Side-chain swaps in a minibinder for a DUF4384 protein

The target is a DUF4384 domain-containing protein from Thermodesulfobacteriota.

Target sequence: MRNAPLQFFATLLICSMTLFSGPACAEPPVEFSWAVLTGTDEGLRPLDFTTPPKLKNGATIQIYLEQKPGVYLYLYLIDSSGEVAFLYPGEKDFYSKVAPSDRVFRLPTDTNRFELTPPSGQEKLYLLAGANRLDKLEKITAAFLDQPGHPLRKEEVVKELKRLRQEHSTLVQVTETSVPVAGTVRSRGVPSDSFEATKVNAVGFYSRILRIDHD

Starting binder: MESRSEKVERLAAQLFYYFKRIKLDDEESVARLLKEKFPKLSDVEARAFAKMLVDFAKKNKGKTISEEKNPELYKEYYQMMVIIAMKVVKREE

Structure prediction before any mutation:
């Protein structure tokens, strides 16, 4: 039988039962995948966010997400006119009724697309993921959804998004890797190749601002 | 307690900003979007609303939905959101 020191190292490899608690087990993992897809003549292609991609007015996007149990996803758009949208879950108190599950989905669903319309400028997608619900953000978002045209409600959402990102700016255990996702049939009936998604592995919390320029 | 008219106004405002961002070019895909968002709508209702939205987008291609620039267009668009919201609120009662 192996000694306790060897089981300690094996426990780190297993990671689900951490009587030996290390930093990796102090906060739950955040694992999920994402891509932002744009339409081309050859089908949907992922955008590269090394620098803000540049699209034309009228361009369309669809957001790919792979959610895992225990990972709470939140997606906001701050559009080129400064308006705020809560894209996912997109309704107030969603996580009070529905637990995160192992699922793959697109926003908008099916073959629908978001369209990048004038004014020219930058679209900002605030993608957040937590191992726990972001209760303050959810409360502020619920108030915003009750009065979506109200400037102060919009400002409170933006402030909380920035506060959360600043609060977690010292968390350094994030990896992002490019992974293939199986292709889907294009709208013209021809199967497409796979596209690349970003697989995230973080501890406790993850956020990213995905910036898209259009003119 | 929130009245029916207050629920309708709140939902119409939410739908206004939501559909403004959607490319409204295919009735079947928009109908499926409506059914996913509002499962209690009938298929007939979702298709009728999808047609209304897509027809509006086709008729007004290239125009800006802006209260300042196109106030009558803005009012028409908002009225469509109210029509949808009224049916959704009724189905959820």
């Amino acid at each position: 039988m192996r000694n306790a020191p060897l089981q300690f190292f094996a426990t780190l490899l297993i990671c689900s039962m951490t009587l030996f608690s290390g930093p990796a087990c102090a906060e739950p993992p955040v694992e999920f995948s994402w891509a932002v897809l744009t339409g081309t003549d050859e089908g949907l292609r992922p955008l590269d966010f090394t620098t803000p991609p540049k699209l034309k007015n009228g361009a369309t996007i669809q957001i790919y997400l792979e959610q895992k149990p225990g990972v709470y996803l939140y997606l906001y758009l701050i559009d080129s006119s400064g308006e705020v949208a809560f894209l996912y879950p997109g309704e107030k108190d969603f996580y009070s009724k529905v637990a995160p599950s192992d699922r793959v989905f697109r926003l908008p669903t099916d073959t629908n697309r978001f369209e990048l319309t004038p004014p020219s400028g930058q679209e900002k997608l605030y993608l957040l993921a937590g191992a726990n619900r972001l209760d303050k953000l959810e409360k502020i978002t619920a108030a915003f959804l009750d009065q979506p045209g109200h400037p102060l409600r919009k400002e409170e959402v933006v402030k909380e998004l920035k506060r959360l990102r600043q609060e977690h700016s010292t968390l350094v255990q994030v990896t992002e890797t490019s992974v293939p996702v199986a292709g889907t049939v294009r709208s013209r009936g021809v199967p497409s190749d796979s596209f690349e998604a970003t697989k995230v592995n973080a501890v406790g919390f993850y956020s990213r601002i995905l910036r898209i320029d259009h003119d | 307690m929130e009245s029916r008219s207050e629920k309708v106004e709140r939902l119409a405002a939410q739908l206004f900003y939501y559909f403004k961002r959607i490319k409204l070019d295919d009735e079947e895909s928009v109908a499926r979007l409506l059914k996913e968002k509002f499962p209690k709508l009938s298929d007939v209702e979702a298709r009728a609303f999808a047609k209304m939205l897509v027809d509006f987008a086709k008729k007004n291609k290239g125009k800006t939905i802006s209260e300042e620039k196109n106030p009558e267009l803005y009012k028409e668009y908002y009225q469509m959101m109210v029509i949808i919201a009224m049916k959704v609120v009724k189905r959820e009662e």

The structures and binding effects described here may be plausible, but all are computed and none is measured.

Trial 1. What happens when the binder takes Q14→R, S29→P, V30→T and L33→Y? Q14, in helix 1, hydrogen-bonds to the backbone of target L145. In helix 2, S29 hydrogen-bonds to target N112, which V30 grazes and L33 rests against.

Prediction: The calculation is indifferent, so the starting binder remains the parent sequence. R14 and Y33 only skim the target, while P29 keeps a backbone bond to target N112, suggesting that the serine hydroxyl is dispensable.

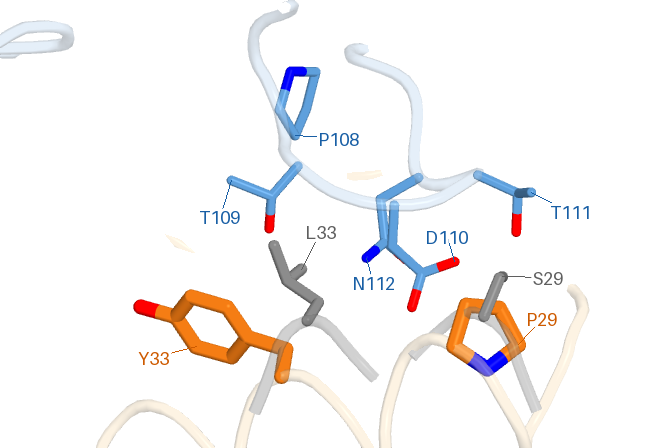
S29→P and L33→Y beside target T109 and N112, with old side chains gray, new ones orange and target residues blue. Here and below, any dashes link polar atoms that lie close in one sampled model; the text goes by what most predictions agree on, which may be fewer bonds.

Trial 2. How do R10→K, Q14→R, S29→A and A50→G fare? Binder R10 forms a salt bridge with target D146 but lies near the positive target K92. Q14 and S29 bond as before, and A50, in helix 3, has no lasting contact.

Prediction: The calculation favors this set, which becomes the parent sequence. K10 keeps the bridge without crowding target K92, R14 lies against target L145, and A29 retains the backbone bond. Reduced repulsion may help, though no swap is tested alone.

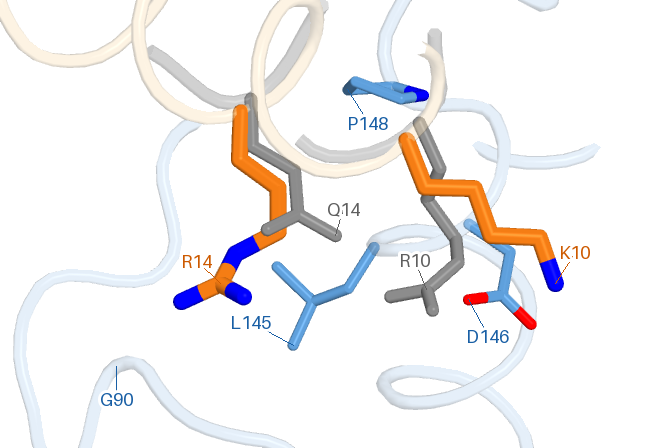
Q14→R and R10→K near target L145 and D146.

Trial 3. What follows from K10→R, K20→R and L33→F? Binder K10 pairs with target D146, K20 has no regular partner, and L33 meets target N112.

Prediction: The variant is strongly disfavored and set aside. R10 touches target D146 without a salt bridge, and F33 makes only glancing contact. These losses may outweigh a new bridge from binder K37 to target E91.

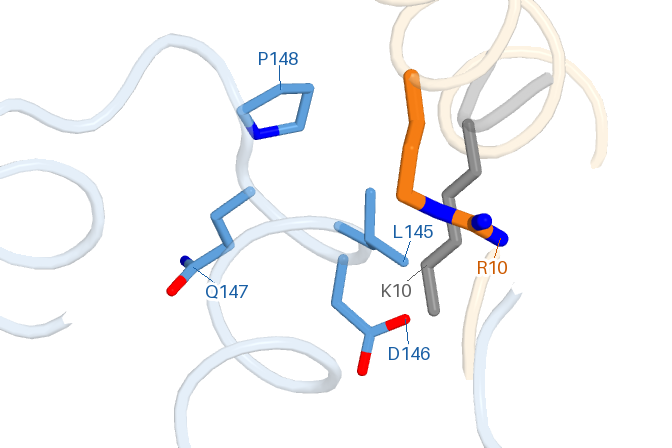
K10→R beside target L145 and D146.

Trial 4. What about K10→W, Y17→H, V30→N and R32→D? Binder K10 and R32 form salt bridges with target D146 and D110, respectively. Y17, in helix 1, covers target P148 and G149, and V30 brushes target N112.

Prediction: The calculation heavily disfavors them, and the parent sequence stands. Both bridges disappear, as does the backbone bond from binder A29, and H17 scarcely reaches target P148. D32 finds target R188 instead, apparently too little compensation.

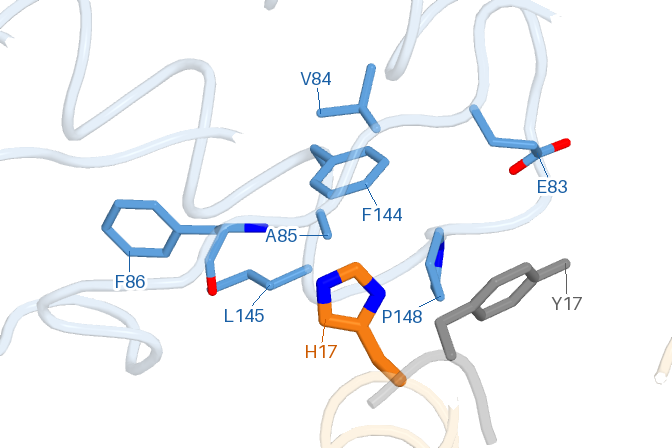
Y17→H near target V84 and P148.

Trial 5. How does the binder respond to A13→N, L33→E and E36→P? A13, in helix 1, sits against target P148, L33 meets target N112, and E36, in helix 2, hydrogen-bonds to target T109.

Prediction: This combination is sharply disfavored and dropped. N13 still touches target P148, and E33 bonds to target T109, but P36 loses contact. Proline lacks a backbone amide hydrogen and may disturb helix 2.

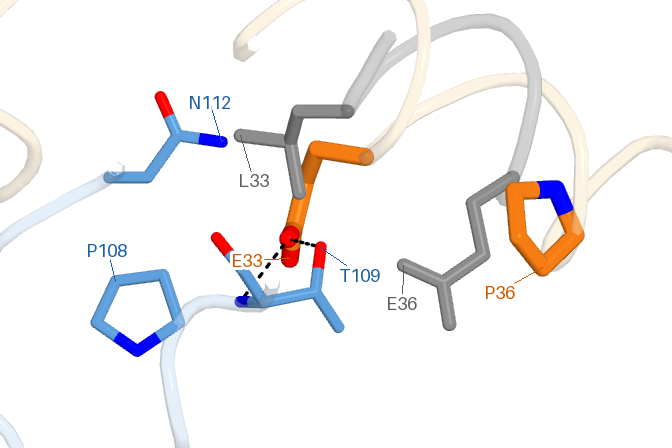
L33→E and E36→P near target T109 and N112.

Trial 6. What is the effect of R14→Q, K23→V and M86→A? Binder R14 lies against target L145. The loop residue K23 touches target T60, forms a salt bridge with target E115 and bonds backbone to backbone with target R113. M86, in helix 4, has no stable contact.

Prediction: The variant is neither favored nor disfavored, and the parent sequence stays. Q14 regains its hydrogen bond. V23 gives up the bridge but keeps the backbone bond and lies against target R113 and E115, so backbone pairing may matter more here than positive charge.

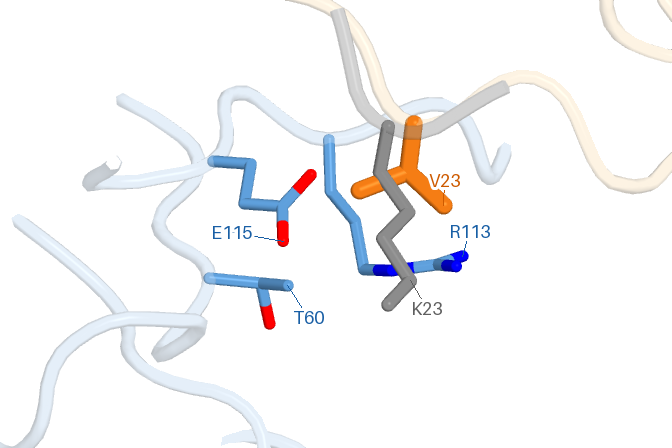
K23→V among target T60, R113 and E115.

Trial 7. Where do K10→Q, R21→T and A29→K lead? Binder K10 pairs with target D146, and A29 bonds to target N112. R21, in helix 1, forms a salt bridge with target D79, touches target A85 and shares a backbone bond with target E115.

Prediction: The calculation strongly disfavors the set, which is discarded. No reliable binding arrangement emerges, so new contacts cannot be assigned. Removing the positive partners of target D79 and D146 is a plausible cause.

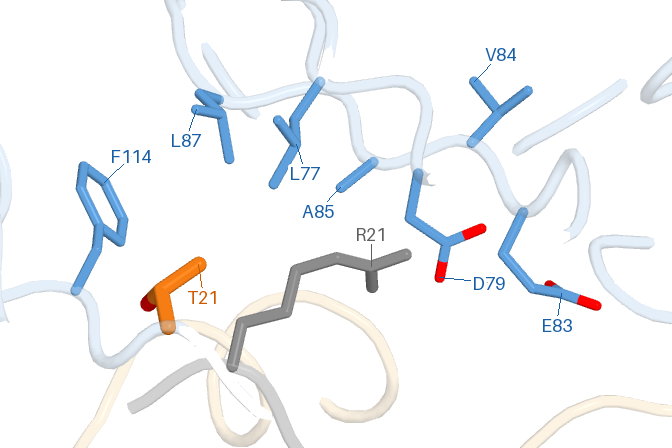
R21→T near target L77, D79 and A85.

Trial 8. What comes of K23→E, D25→E and L33→P? Binder K23 pairs with target E115, the loop residue D25 with target R113, and L33 rests on target N112.

Prediction: These swaps are heavily disfavored and not kept. The binder's placement becomes uncertain. E23 would face the like charge of target E115, and P33 could distort helix 2.

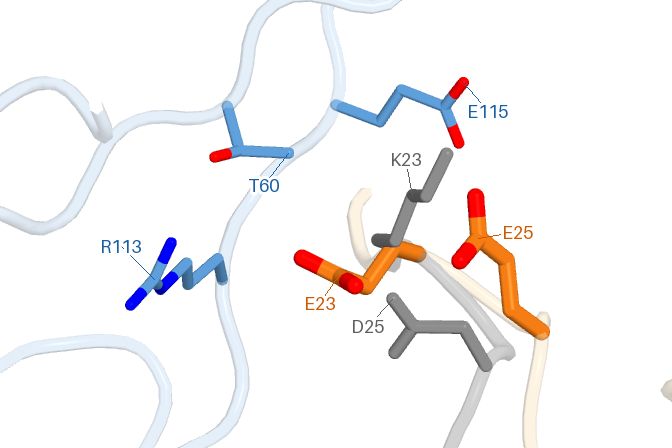
K23→E and D25→E near target R113 and E115.

Trial 9. How are K10→R, Y17→H and A29→N judged? The original binder residues contact target D146, the P148–G149 pair and N112, respectively.

Prediction: The calculation disfavors them by a wide margin, leaving the parent sequence unchanged. R10 keeps the salt bridge but approaches target K92, and H17 only grazes target E83 and P148. Repulsion and looser packing may outweigh the new hydrogen bond from N29 to target T111.

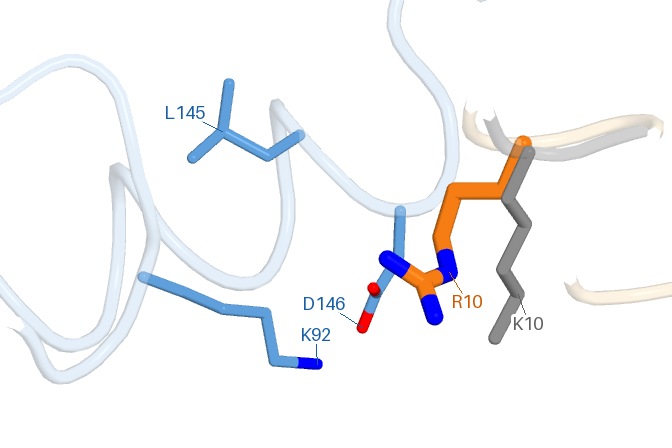
K10→R among target K92, L145 and D146.

Trial 10. What do F16→A, Y17→N and K69→L bring? Binder Y17 covers target P148 and G149, while F16 in helix 1 and K69 in a loop have no persistent contact.

Prediction: The set is favored and becomes the parent sequence. N17 hydrogen-bonds to the backbone of target V84 while still touching P148, and L69 settles against target P118. Binder Y18, R21 and K23 also gain contact with target F114, L77 and R113, respectively. A compact amide and an added nonpolar contact may allow a closer fit, though the credit cannot be divided.

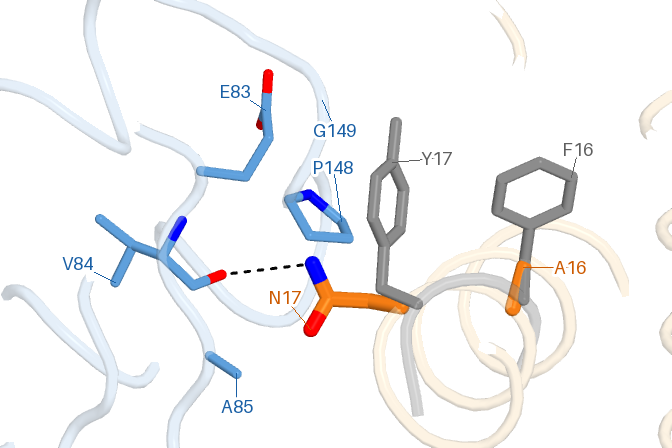
Y17→N and F16→A, with target V84, P148 and G149.

Trial 11. What results from K10→E, I22→E and D26→E? Binder K10 pairs with target D146. In the loop, I22 nestles against target P108 and F114, and D26 brushes target T111.

Prediction: Strongly disfavored by the calculation, the variant is dropped. It finds no dependable position on the target. E10 would likely repel target D146, and E22 would put charge on a nonpolar patch.

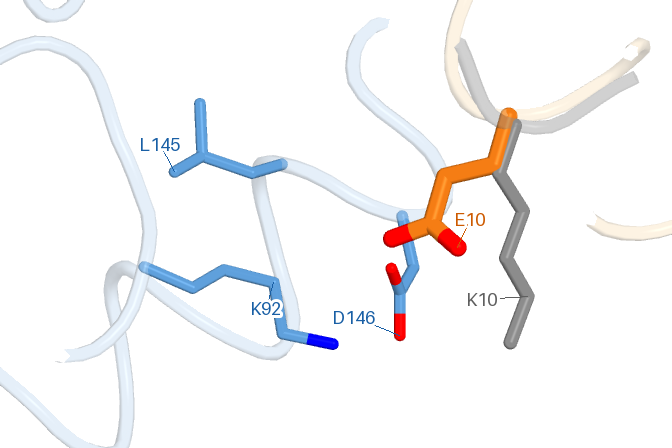
K10→E overlaid on the parent's pose, near target K92 and D146.

Trial 12. How do A29→K, L33→F and L69→R perform? Binder A29 bonds to target N112, L33 touches target P108 and N112, and L69 meets target P118.

Prediction: The calculation sharply disfavors them, and the parent sequence is retained. F33 stays in contact, and K29 reaches target D41 but sits near the positive target R113. R69 leaves the target, and binder R32 loses its bridge to target D110. The repulsion and lost contacts probably add up.

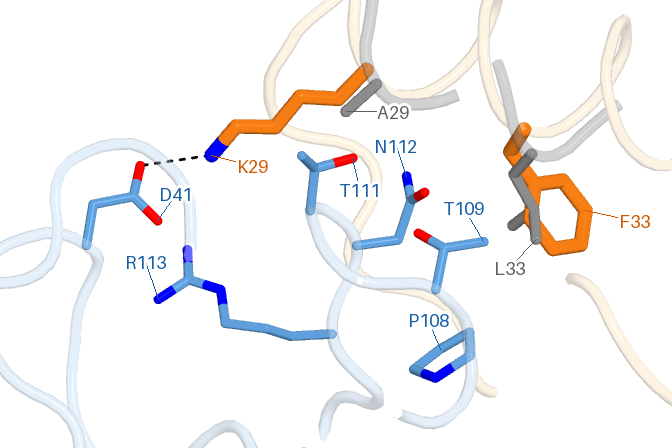
L33→F and A29→K near target D41, N112 and R113.

Trial 13. What happens with A13→S, R14→H, K23→R and L33→Y? Binder A13 and R14 lie against target P148 and L145, K23 pairs with target E115, and L33 touches target P108 and N112.

Prediction: The set is disfavored and not adopted. R23 keeps the bridge and adds a bond to the backbone of target G58, but S13, H14 and Y33 make only slight contact. Binder N17 and Y18 also lose packing, suggesting that helix 1 sits more loosely.

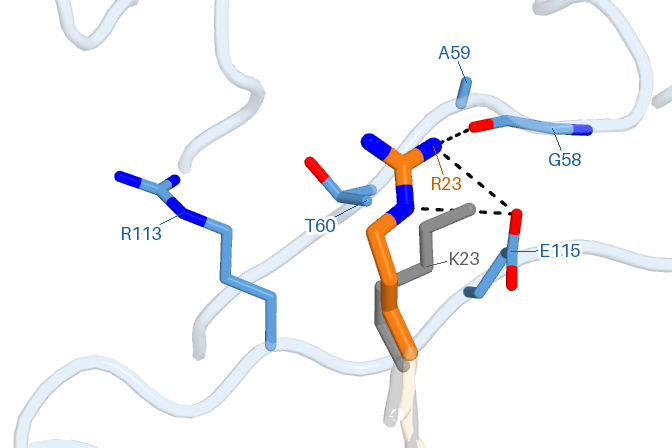
K23→R near target G58, T60 and E115.

Trial 14. What about R14→V, R21→H, I22→V and V30→N? Binder R14 touches target L145, R21 pairs with target D79, I22 meets target P108 and F114, and V30 grazes target N112.

Prediction: The calculation strongly disfavors this variant, so it is set aside. Both valines preserve contact, and N30 bonds to target N112. However, H21, shorter and mostly neutral, forms no bridge to target D79. That loss probably contributes, along with the vanished salt bridge of binder K23 and backbone bond of A29.

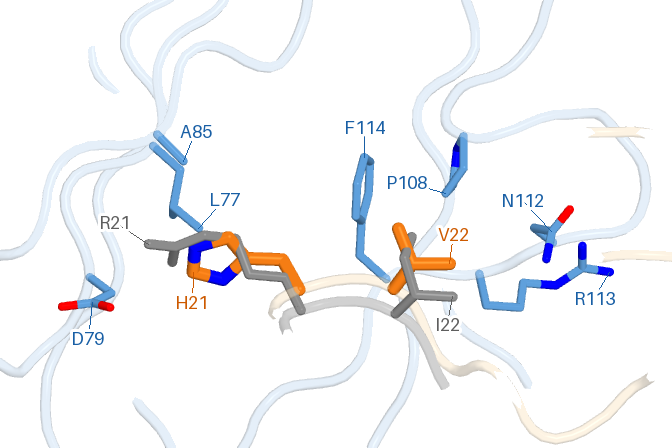
R21→H and I22→V near target D79, P108 and F114.

Trial 15. How does the binder take A13→I, K20→N, K23→W and A29→E? A13 sits against target P148, K20 skims target E83, K23 contacts target T60, R113 and E115, and A29 bonds to target N112.

Prediction: The swaps are heavily disfavored and go no further. With no trustworthy model of the complex, the cause is unclear, though added bulk at 13 and 23 might obstruct docking.

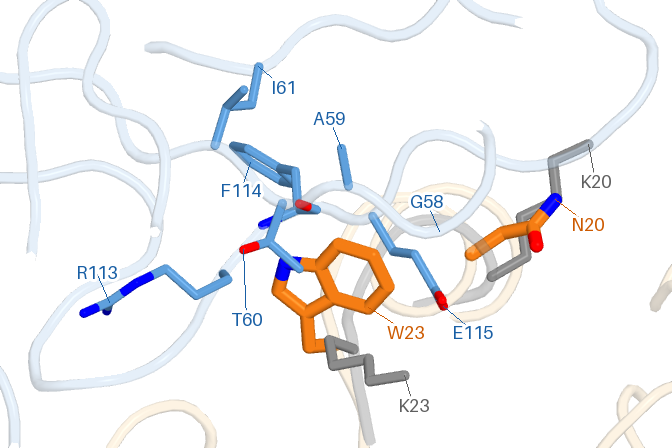
K23→W and K20→N overlaid on the parent's pose, with target T60, R113 and E115.

Trial 16. What follows from R21→D, A29→I and L69→F? Binder R21 pairs with target D79 and lies across target L77 and A85. A29 bonds to target N112, and L69 touches target P118.

Prediction: The calculation strongly disfavors the set, and the parent sequence stays. The binder cannot be placed with confidence. D21 would replace attraction to target D79 with repulsion, a likely contributor.

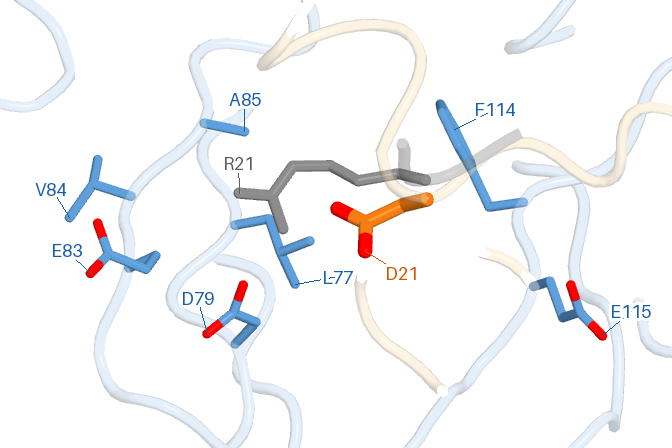
R21→D overlaid on the parent's pose, near target L77, D79 and A85.

The best design comes from trial 10 and carries R10→K, Q14→R, F16→A, Y17→N, S29→A, A50→G and K69→L. The calculation strongly favors it over the starting binder and models its interface with confidence.

Final binder: MESRSEKVEKLAARLANYFKRIKLDDEEAVARLLKEKFPKLSDVEARAFGKMLVDFAKKNKGKTISEELNPELYKEYYQMMVIIAMKVVKREE

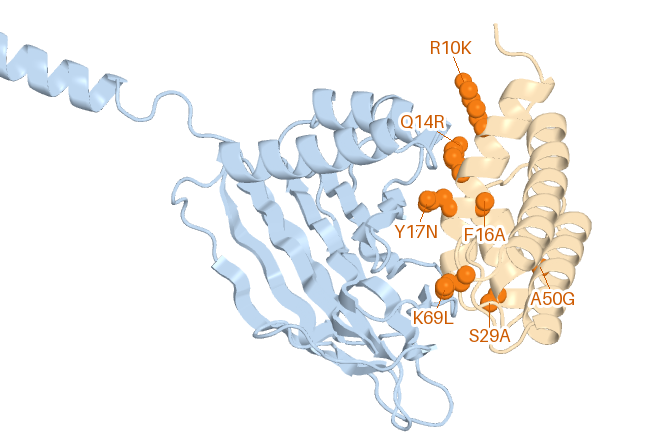
The final complex, with the target pale blue, the binder pale orange and side chains that differ from the start as orange spheres.

Because the swaps came in groups, each preference is an inference. The predictions favor positive binder residues facing the target's aspartates: K10 at D146, R21 at D79 and R32 at D110. They favor nonpolar contact from binder Y18, I22, L33 and L69 with target F114, P108 and P118, small alanines at binder 13 and 29, and an amide at 17 that reaches the backbone of target V84. Backbone bonds from binder 21, 23 and 29 to target E115, R113 and N112 complete the interface, with some side-chain freedom at 14, 23 and 29.

The predictions argue against acidic residues at binder 10 and 21–23, histidine at 17 or 21, proline at 33 or 36, and positive charges crowding target K92 or R113. Aromatic residues at binder 33 bring no predicted gain over leucine.